# Side-chain requirements of a minibinder against a phage XkdN-like protein

The target is a phage XkdN-like protein from Bacillota.

Target sequence: MSQVYGPLTLPSGKVIKFRNPTGLDRMNVTQMVPMDQDNVVTGSLLINLYVQAKVVTEVDGKVPDPNYKNLFNEWNDMDVQYYQAVHSEMFGMTEAKMADAKEKAAFLLGNSTSTDGFSSQSLASAPSTDGSASTAI

Starting binder sequence: SNEEAKIKQLTKILIEVADFLQDKGLLDSPKQRESVAKQIVKLLRSKGMTSETILEIVEKAVKVVAKYLGKEKMKGLLDAVKEVLAAQ

All structures and effects on binding described here are computed predictions, not laboratory measurements.

## The binder's loops and second helix

The first variant has phenylalanine in place of Leu69, a binder loop residue that only grazes target Met98. It is predicted to be a stronger binder than the starting design and becomes the baseline, the design on which further substitutions are made. Phe69 rests against target Met98, so the larger ring probably reaches a nonpolar surface that leucine leaves mostly uncovered.

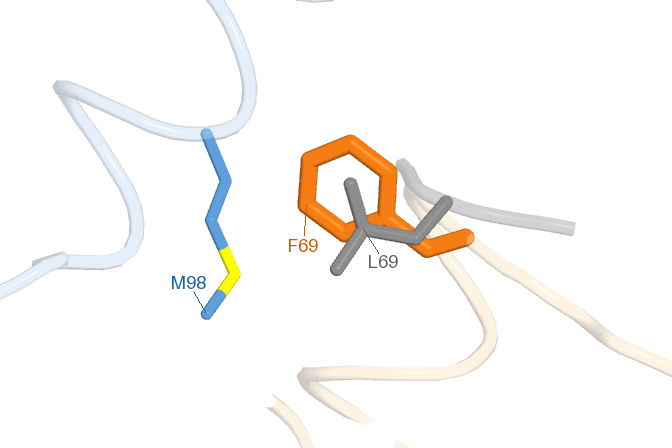
Phenylalanine in place of Leu69 beside target Met98, with the old side chain in gray, the new one in orange and the target in blue. Here and below, any dashes link polar atoms that lie close in one sampled model; the text goes by what most predictions agree on, which may be fewer bonds.

Serine is next put in place of Leu26, a loop residue lying against target Val40. Modelling suggests that the binder loses much of its affinity, and leucine stays. The variant cannot be placed reliably on the target, so its contacts are unknown. A small polar side chain is plausibly too short to cover the valine.

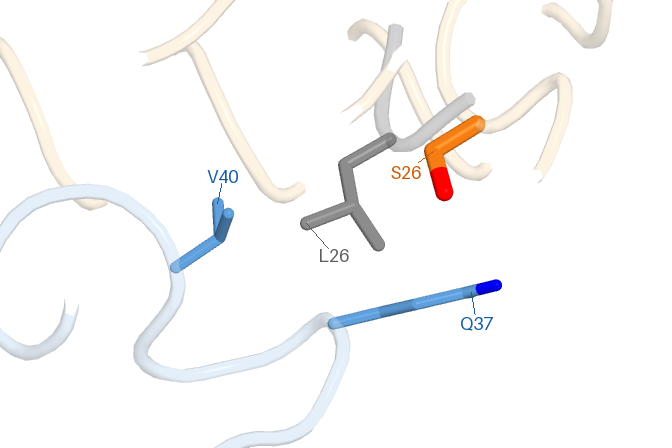
Serine in place of Leu26, with target Gln37 and Val40.

In the binder's second helix, isoleucine is tried in place of Gln32, which leans on target Gln37. Predicted affinity sinks far below the baseline, and the substitution is dropped. No dependable bound structure emerges. A branched, nonpolar residue may be a poorer neighbour for the target's amide than a flexible, polar one.

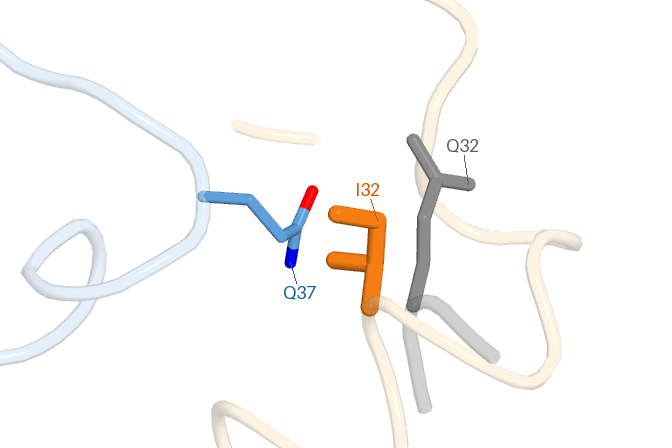
Isoleucine in place of Gln32 near target Gln37, with the variant superimposed on the baseline's pose.

## The later turns of the first helix

Methionine in place of Phe20 alters a first-helix residue that touches target Met35 and Ser44. With this change, the binder is expected to grip the target more loosely than the baseline does, so phenylalanine is retained. Met20 still meets target Ser44, as binder Val17 now does, but the contact with target Met35 disappears. A broad ring seems to span this surface better than a narrow, flexible chain.

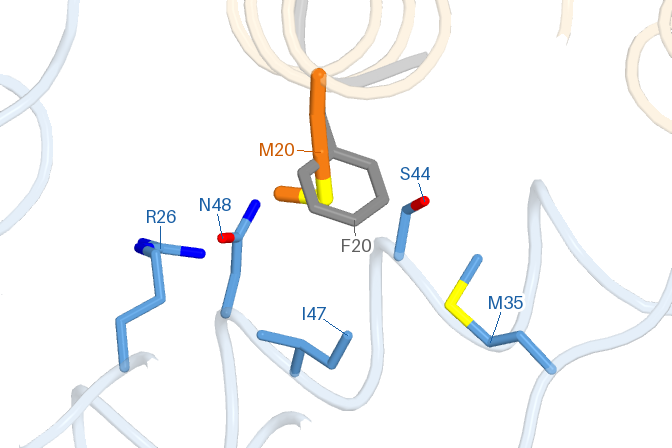
Methionine in place of Phe20, with target Arg26, Met35, Ser44, Ile47 and Asn48.

The next variant combines methionine in place of Leu21 with asparagine in place of Gln32. The original residues lie against target Val40 and Gln37, respectively. Affinity is estimated to be far lower than that of the baseline, and neither substitution is kept. The bound arrangement is too uncertain to interpret. Either an altered fit against the valine or the shorter reach of asparagine could matter, and the variant does not separate them.

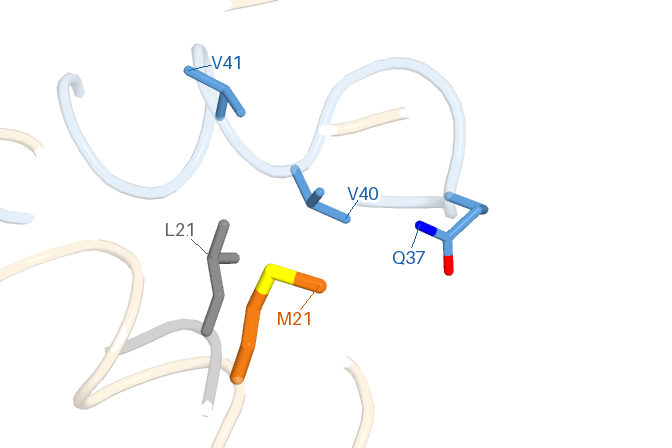
Methionine in place of Leu21 near target Gln37, Val40 and Val41, with the variant superimposed on the baseline's pose.

Phenylalanine is then put in place of Glu16, which has only marginal contact with target Asn48, Ser88 and Gly92. The variant is predicted to be neither stronger nor weaker, and the baseline stands. Phe16 settles against target Leu45 and Asn48, and binder Ile13 also closes on that leucine. Any benefit from this packing may be offset by placing a nonpolar ring in partly polar surroundings.

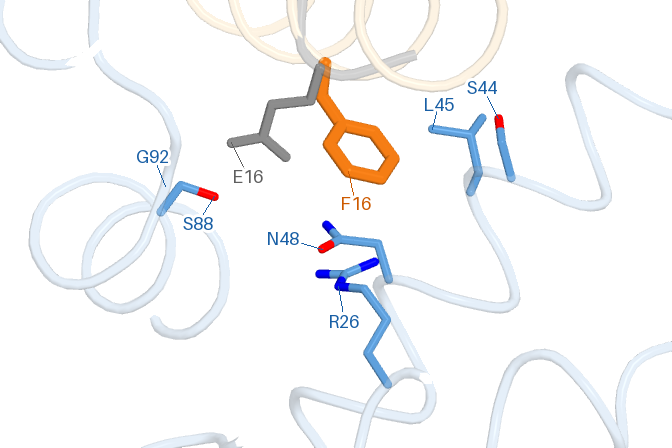
Phenylalanine in place of Glu16, with target residues including Leu45, Asn48, Ser88 and Gly92.

Leucine in place of Gln22 changes a first-helix position that has no persistent contact with the target. Modelling suggests that the binder gains affinity, and this variant becomes the baseline. Leu22 likewise makes no lasting contact, although binder Phe69 now reaches target Lys102. The local contacts do not explain the gain. Leucine favors helices and might act indirectly by steadying the binder's fold.

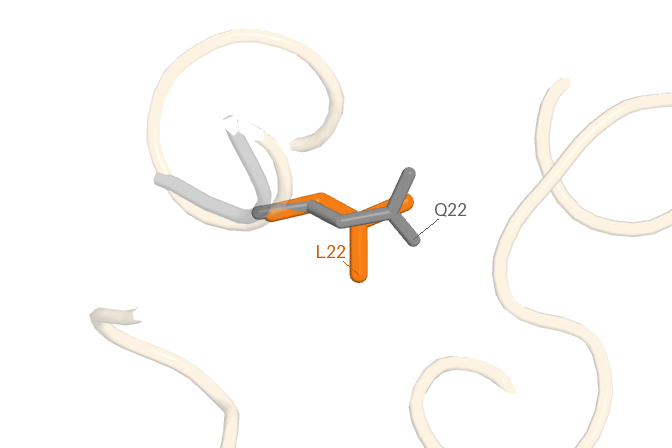
Leucine in place of Gln22, with no target residue near enough to be drawn.

Leucine is also tried in place of Phe20, whose ring bridges target Met35 and Ser44. Computed affinity falls below the baseline, so Phe20 remains. Like methionine, leucine preserves the contact with target Ser44 and gives up target Met35. The agreement between two nonpolar replacements suggests that this site needs the size and shape of the ring as well as its hydrophobicity.

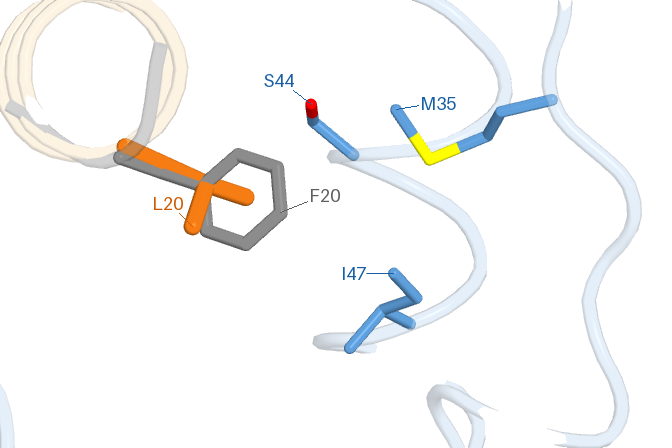
Leucine in place of Phe20, with target Met35, Ser44 and Ile47.

## The third helix and the loops

One variant carries histidine in place of both Glu16 and Tyr68. Binder Glu16 brushes target Asn48, Ser88, Gly92 and Met93. Tyr68, in the binder's third helix, hydrogen-bonds to target Glu95 and lies along that residue and its neighbours Met98, Ala99 and Lys102. The variant is expected to hold the target far more loosely than the baseline and is set aside.

His16 touches and hydrogen-bonds to target Asn48, while His68 loses target Glu95 but keeps its other partners. Binder Ser35 and Phe69 also lose their packing against target Gln37 and Lys102, respectively. Histidine may be too short to reach the glutamate, but the loss cannot be assigned to either substitution alone.

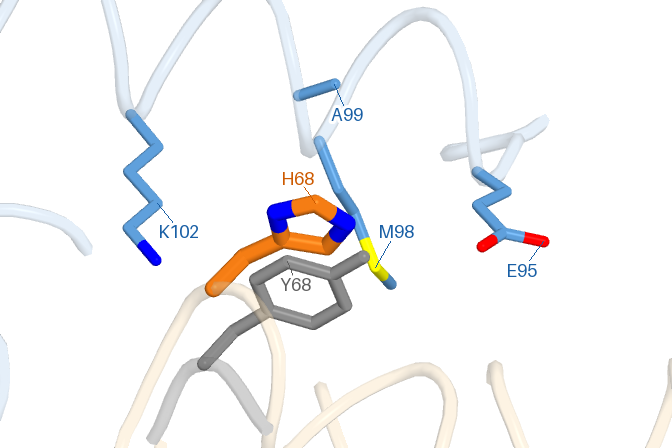
Histidine in place of Tyr68, with target Glu95, Met98, Ala99 and Lys102.

Histidine in place of Leu26 revisits the loop contact with target Val40. Affinity is estimated to be close to that of the baseline, which is unchanged. His26 still covers the valine and hydrogen-bonds to target Gln37 through both backbone and side chain. Binder Gln39 gains a hydrogen bond to the backbone of target Asp38, while binder Ser35 no longer packs against target Gln37. Set beside serine, this result suggests that polarity is tolerated if there is enough bulk. The added hydrogen bonds may do little more than replace those made with water.

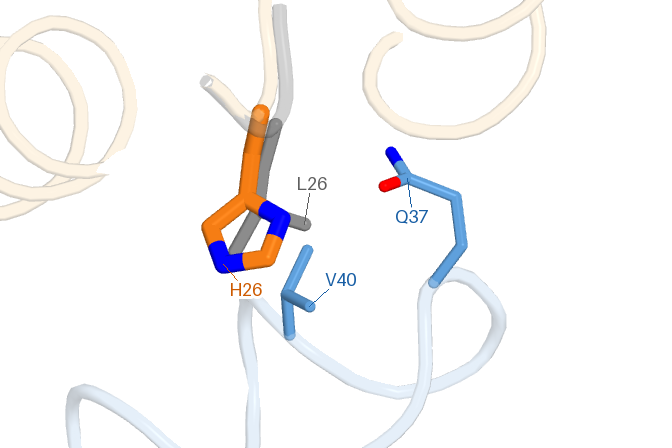
Histidine in place of Leu26, with target Gln37 and Val40.

Glutamine is next put in place of Tyr68, the ring that spans target Glu95, Met98, Ala99 and Lys102. This variant is predicted to be a much weaker binder, and tyrosine is kept. Gln68 touches only target Met98, and the adjacent binder Phe69 loses both target Met98 and Lys102. Tyrosine therefore appears to supply a broad contact with the target helix while also holding its neighbour in position.

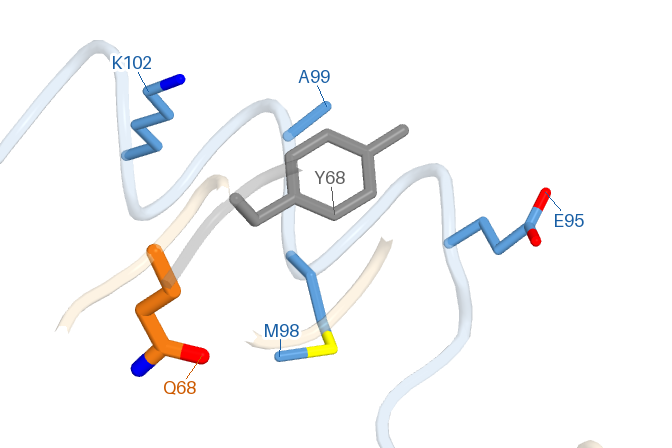
Glutamine in place of Tyr68, with target Glu95, Met98, Ala99 and Lys102.

Isoleucine in place of Gln9 is paired with valine in place of Phe69. In the binder's first helix, Gln9 skims target Gln81 and Ala85, whereas Phe69 rests on target Met98 and Lys102. Modelling suggests a large loss of affinity, and the pair is discarded. No trustworthy arrangement of the complex is obtained. Since phenylalanine outperforms leucine at position 69, the still smaller valine is a plausible cause, although Ile9 may contribute.

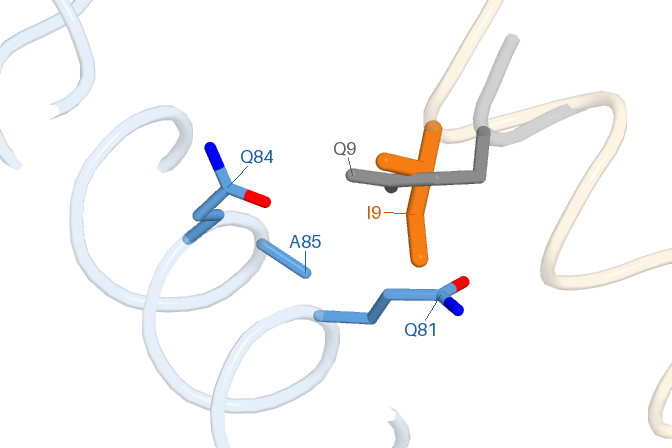
Isoleucine in place of Gln9, with target Gln81, Gln84 and Ala85.

## The first helix and the contacts around it

Another pairing puts phenylalanine in place of Gln9 and glutamine in place of Ile13. The old contacts are slight, Gln9 with target Gln81 and Ala85 and Ile13 with target Leu45. Predicted affinity rises above the baseline, and both substitutions are carried forward.

Phe9 lies against target Gln81 and Gln84, Gln13 against target Leu45, and binder Val17 now meets target Ser44. Binder Gln32 and Ser35 lose their packing against target Gln37, as does Phe69 against target Lys102. The first helix may sit more snugly, with a flat ring suited to the glutamine side chains, but neither substitution can be credited separately.

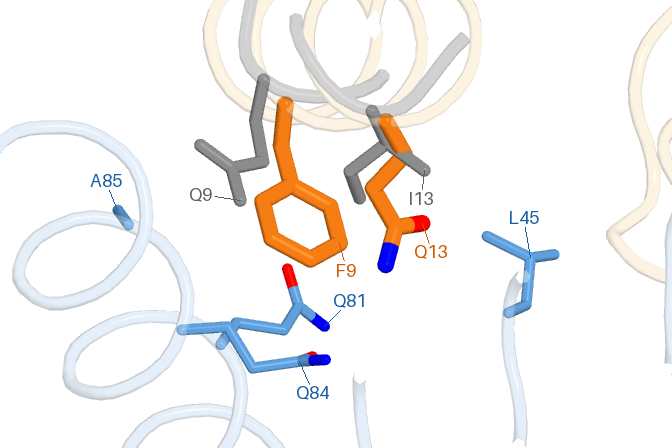
Phenylalanine in place of Gln9 and glutamine in place of Ile13, with target Leu45, Gln81, Gln84 and Ala85.

Tyrosine is then tried in place of Leu26, over target Val40. The binder is expected to grip about as tightly as the baseline does, so leucine remains. Tyr26 keeps the valine contact, and its backbone hydrogen-bonds to target Gln37, which also gains packing and a hydrogen bond from binder Gln32. As with histidine, covering the valine seems to count for more than adding polar contacts nearby.

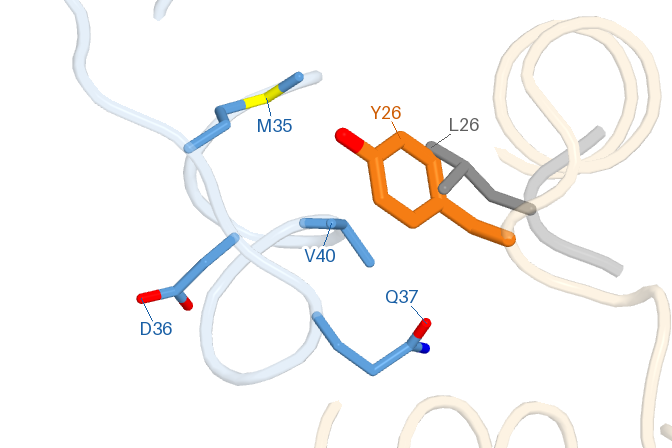
Tyrosine in place of Leu26, with target Met35, Asp36, Gln37 and Val40.

Leucine in place of Asp19 alters a first-helix residue that scarcely reaches target Met93 and Met98. Affinity is estimated to be higher than that of the baseline, and the substitution is adopted. Leu19 nestles against both methionines. Their nonpolar side chains probably suit leucine better than a charged carboxylate, which is costly to withdraw from water.

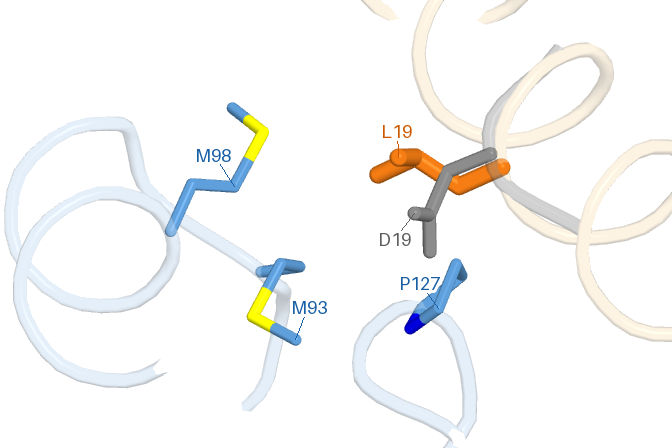
Leucine in place of Asp19, with target Met93, Met98 and Pro127.

Phenylalanine in place of Leu26 is combined with methionine in place of Gln39. Leu26 covers target Val40. Gln39, in the binder's second helix, hydrogen-bonds to the target backbone at Gln37, Val40 and Val41 and lies against target Asp38, Asn39 and Val41. The variant is predicted to be a weaker binder than the baseline and is not retained.

Phe26 touches target Gln37 and Val40, while Met39 preserves the glutamine's packing but none of its hydrogen bonds. Because other rings are tolerated at position 26, loss of the amide is the likelier explanation, though it is not tested alone.

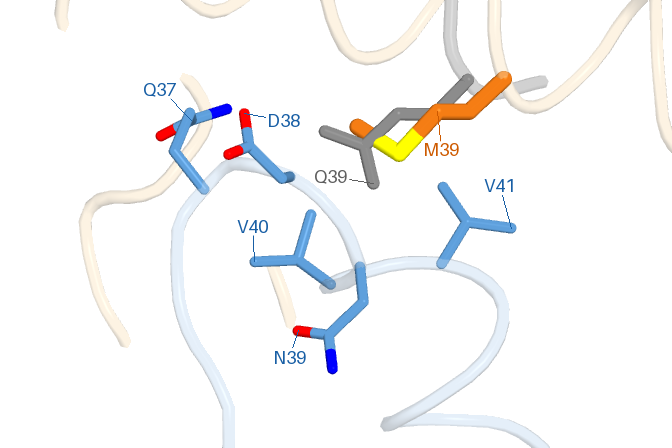
Methionine in place of Gln39, with target Gln37, Asp38, Asn39, Val40 and Val41.

Tyrosine in place of Gln13 comes together with arginine in place of Lys67. Gln13 touches target Leu45, while Lys67, in the binder's third helix, forms a salt bridge with target Glu95 and hydrogen-bonds through its backbone to target Lys102. Modelling suggests that the binder loses a great deal of affinity, and the baseline stands.

Arg67 preserves both interactions. Tyr13 keeps target Leu45 and adds packing and a hydrogen bond to target Gln84, which binder Phe9 no longer touches. The two rings may compete for that glutamine, but the contacts do not readily explain so large a loss, and an effect of arginine cannot be excluded.

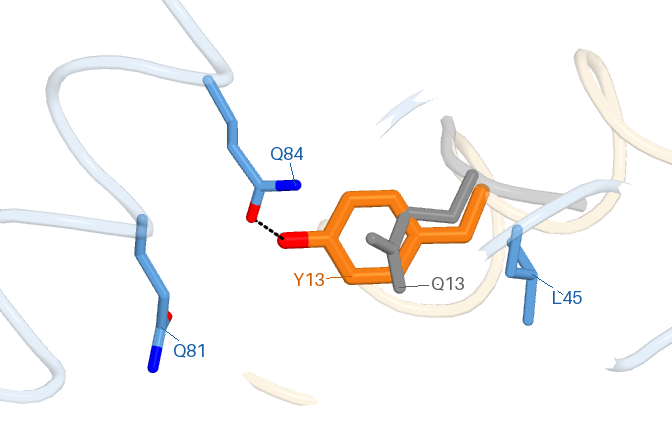
Tyrosine in place of Gln13, with target Leu45, Gln81 and Gln84.

## The interface as a whole

The best design carries Phe9, Gln13, Leu19, Leu22 and Phe69 as its substitutions. It is predicted to bind far better than the starting design, with a confidently modelled interface.

Final binder sequence: SNEEAKIKFLTKQLIEVALFLLDKGLLDSPKQRESVAKQIVKLLRSKGMTSETILEIVEKAVKVVAKYFGKEKMKGLLDAVKEVLAAQ

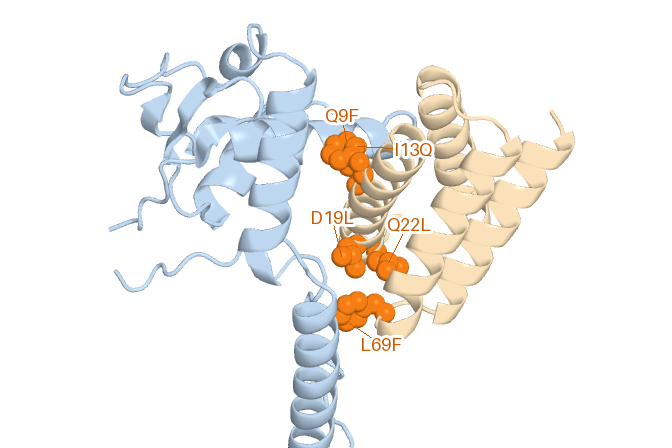
The whole final complex, with the target in pale blue, the binder in pale orange and side chains that differ from the start as orange spheres.

The predictions favor large, mostly nonpolar side chains along the target stretch from Met93 to Lys102. Binder Leu19 and Phe69 cover its methionine patch, and Tyr68 adds a ring whose hydroxyl can reach target Glu95, also the salt-bridge partner of binder Lys67. Elsewhere they favor an aromatic ring at binder position 20, spanning target Met35, Ser44 and Ile47, and enough bulk at position 26 to cover target Val40. An amide at position 39 is probably preferred for bonding to the target backbone. Binder Phe9 and Gln13 are favored as a pair, and Leu22 despite having no steady target contact.

The predictions disfavor removing the rings at binder positions 20 and 68, shrinking position 26 to serine, or placing isoleucine at position 32. Extra contacts from a ring at position 16 or 26 bring no predicted gain on their own, so the favored additions are those that match the local surface while preserving these anchors.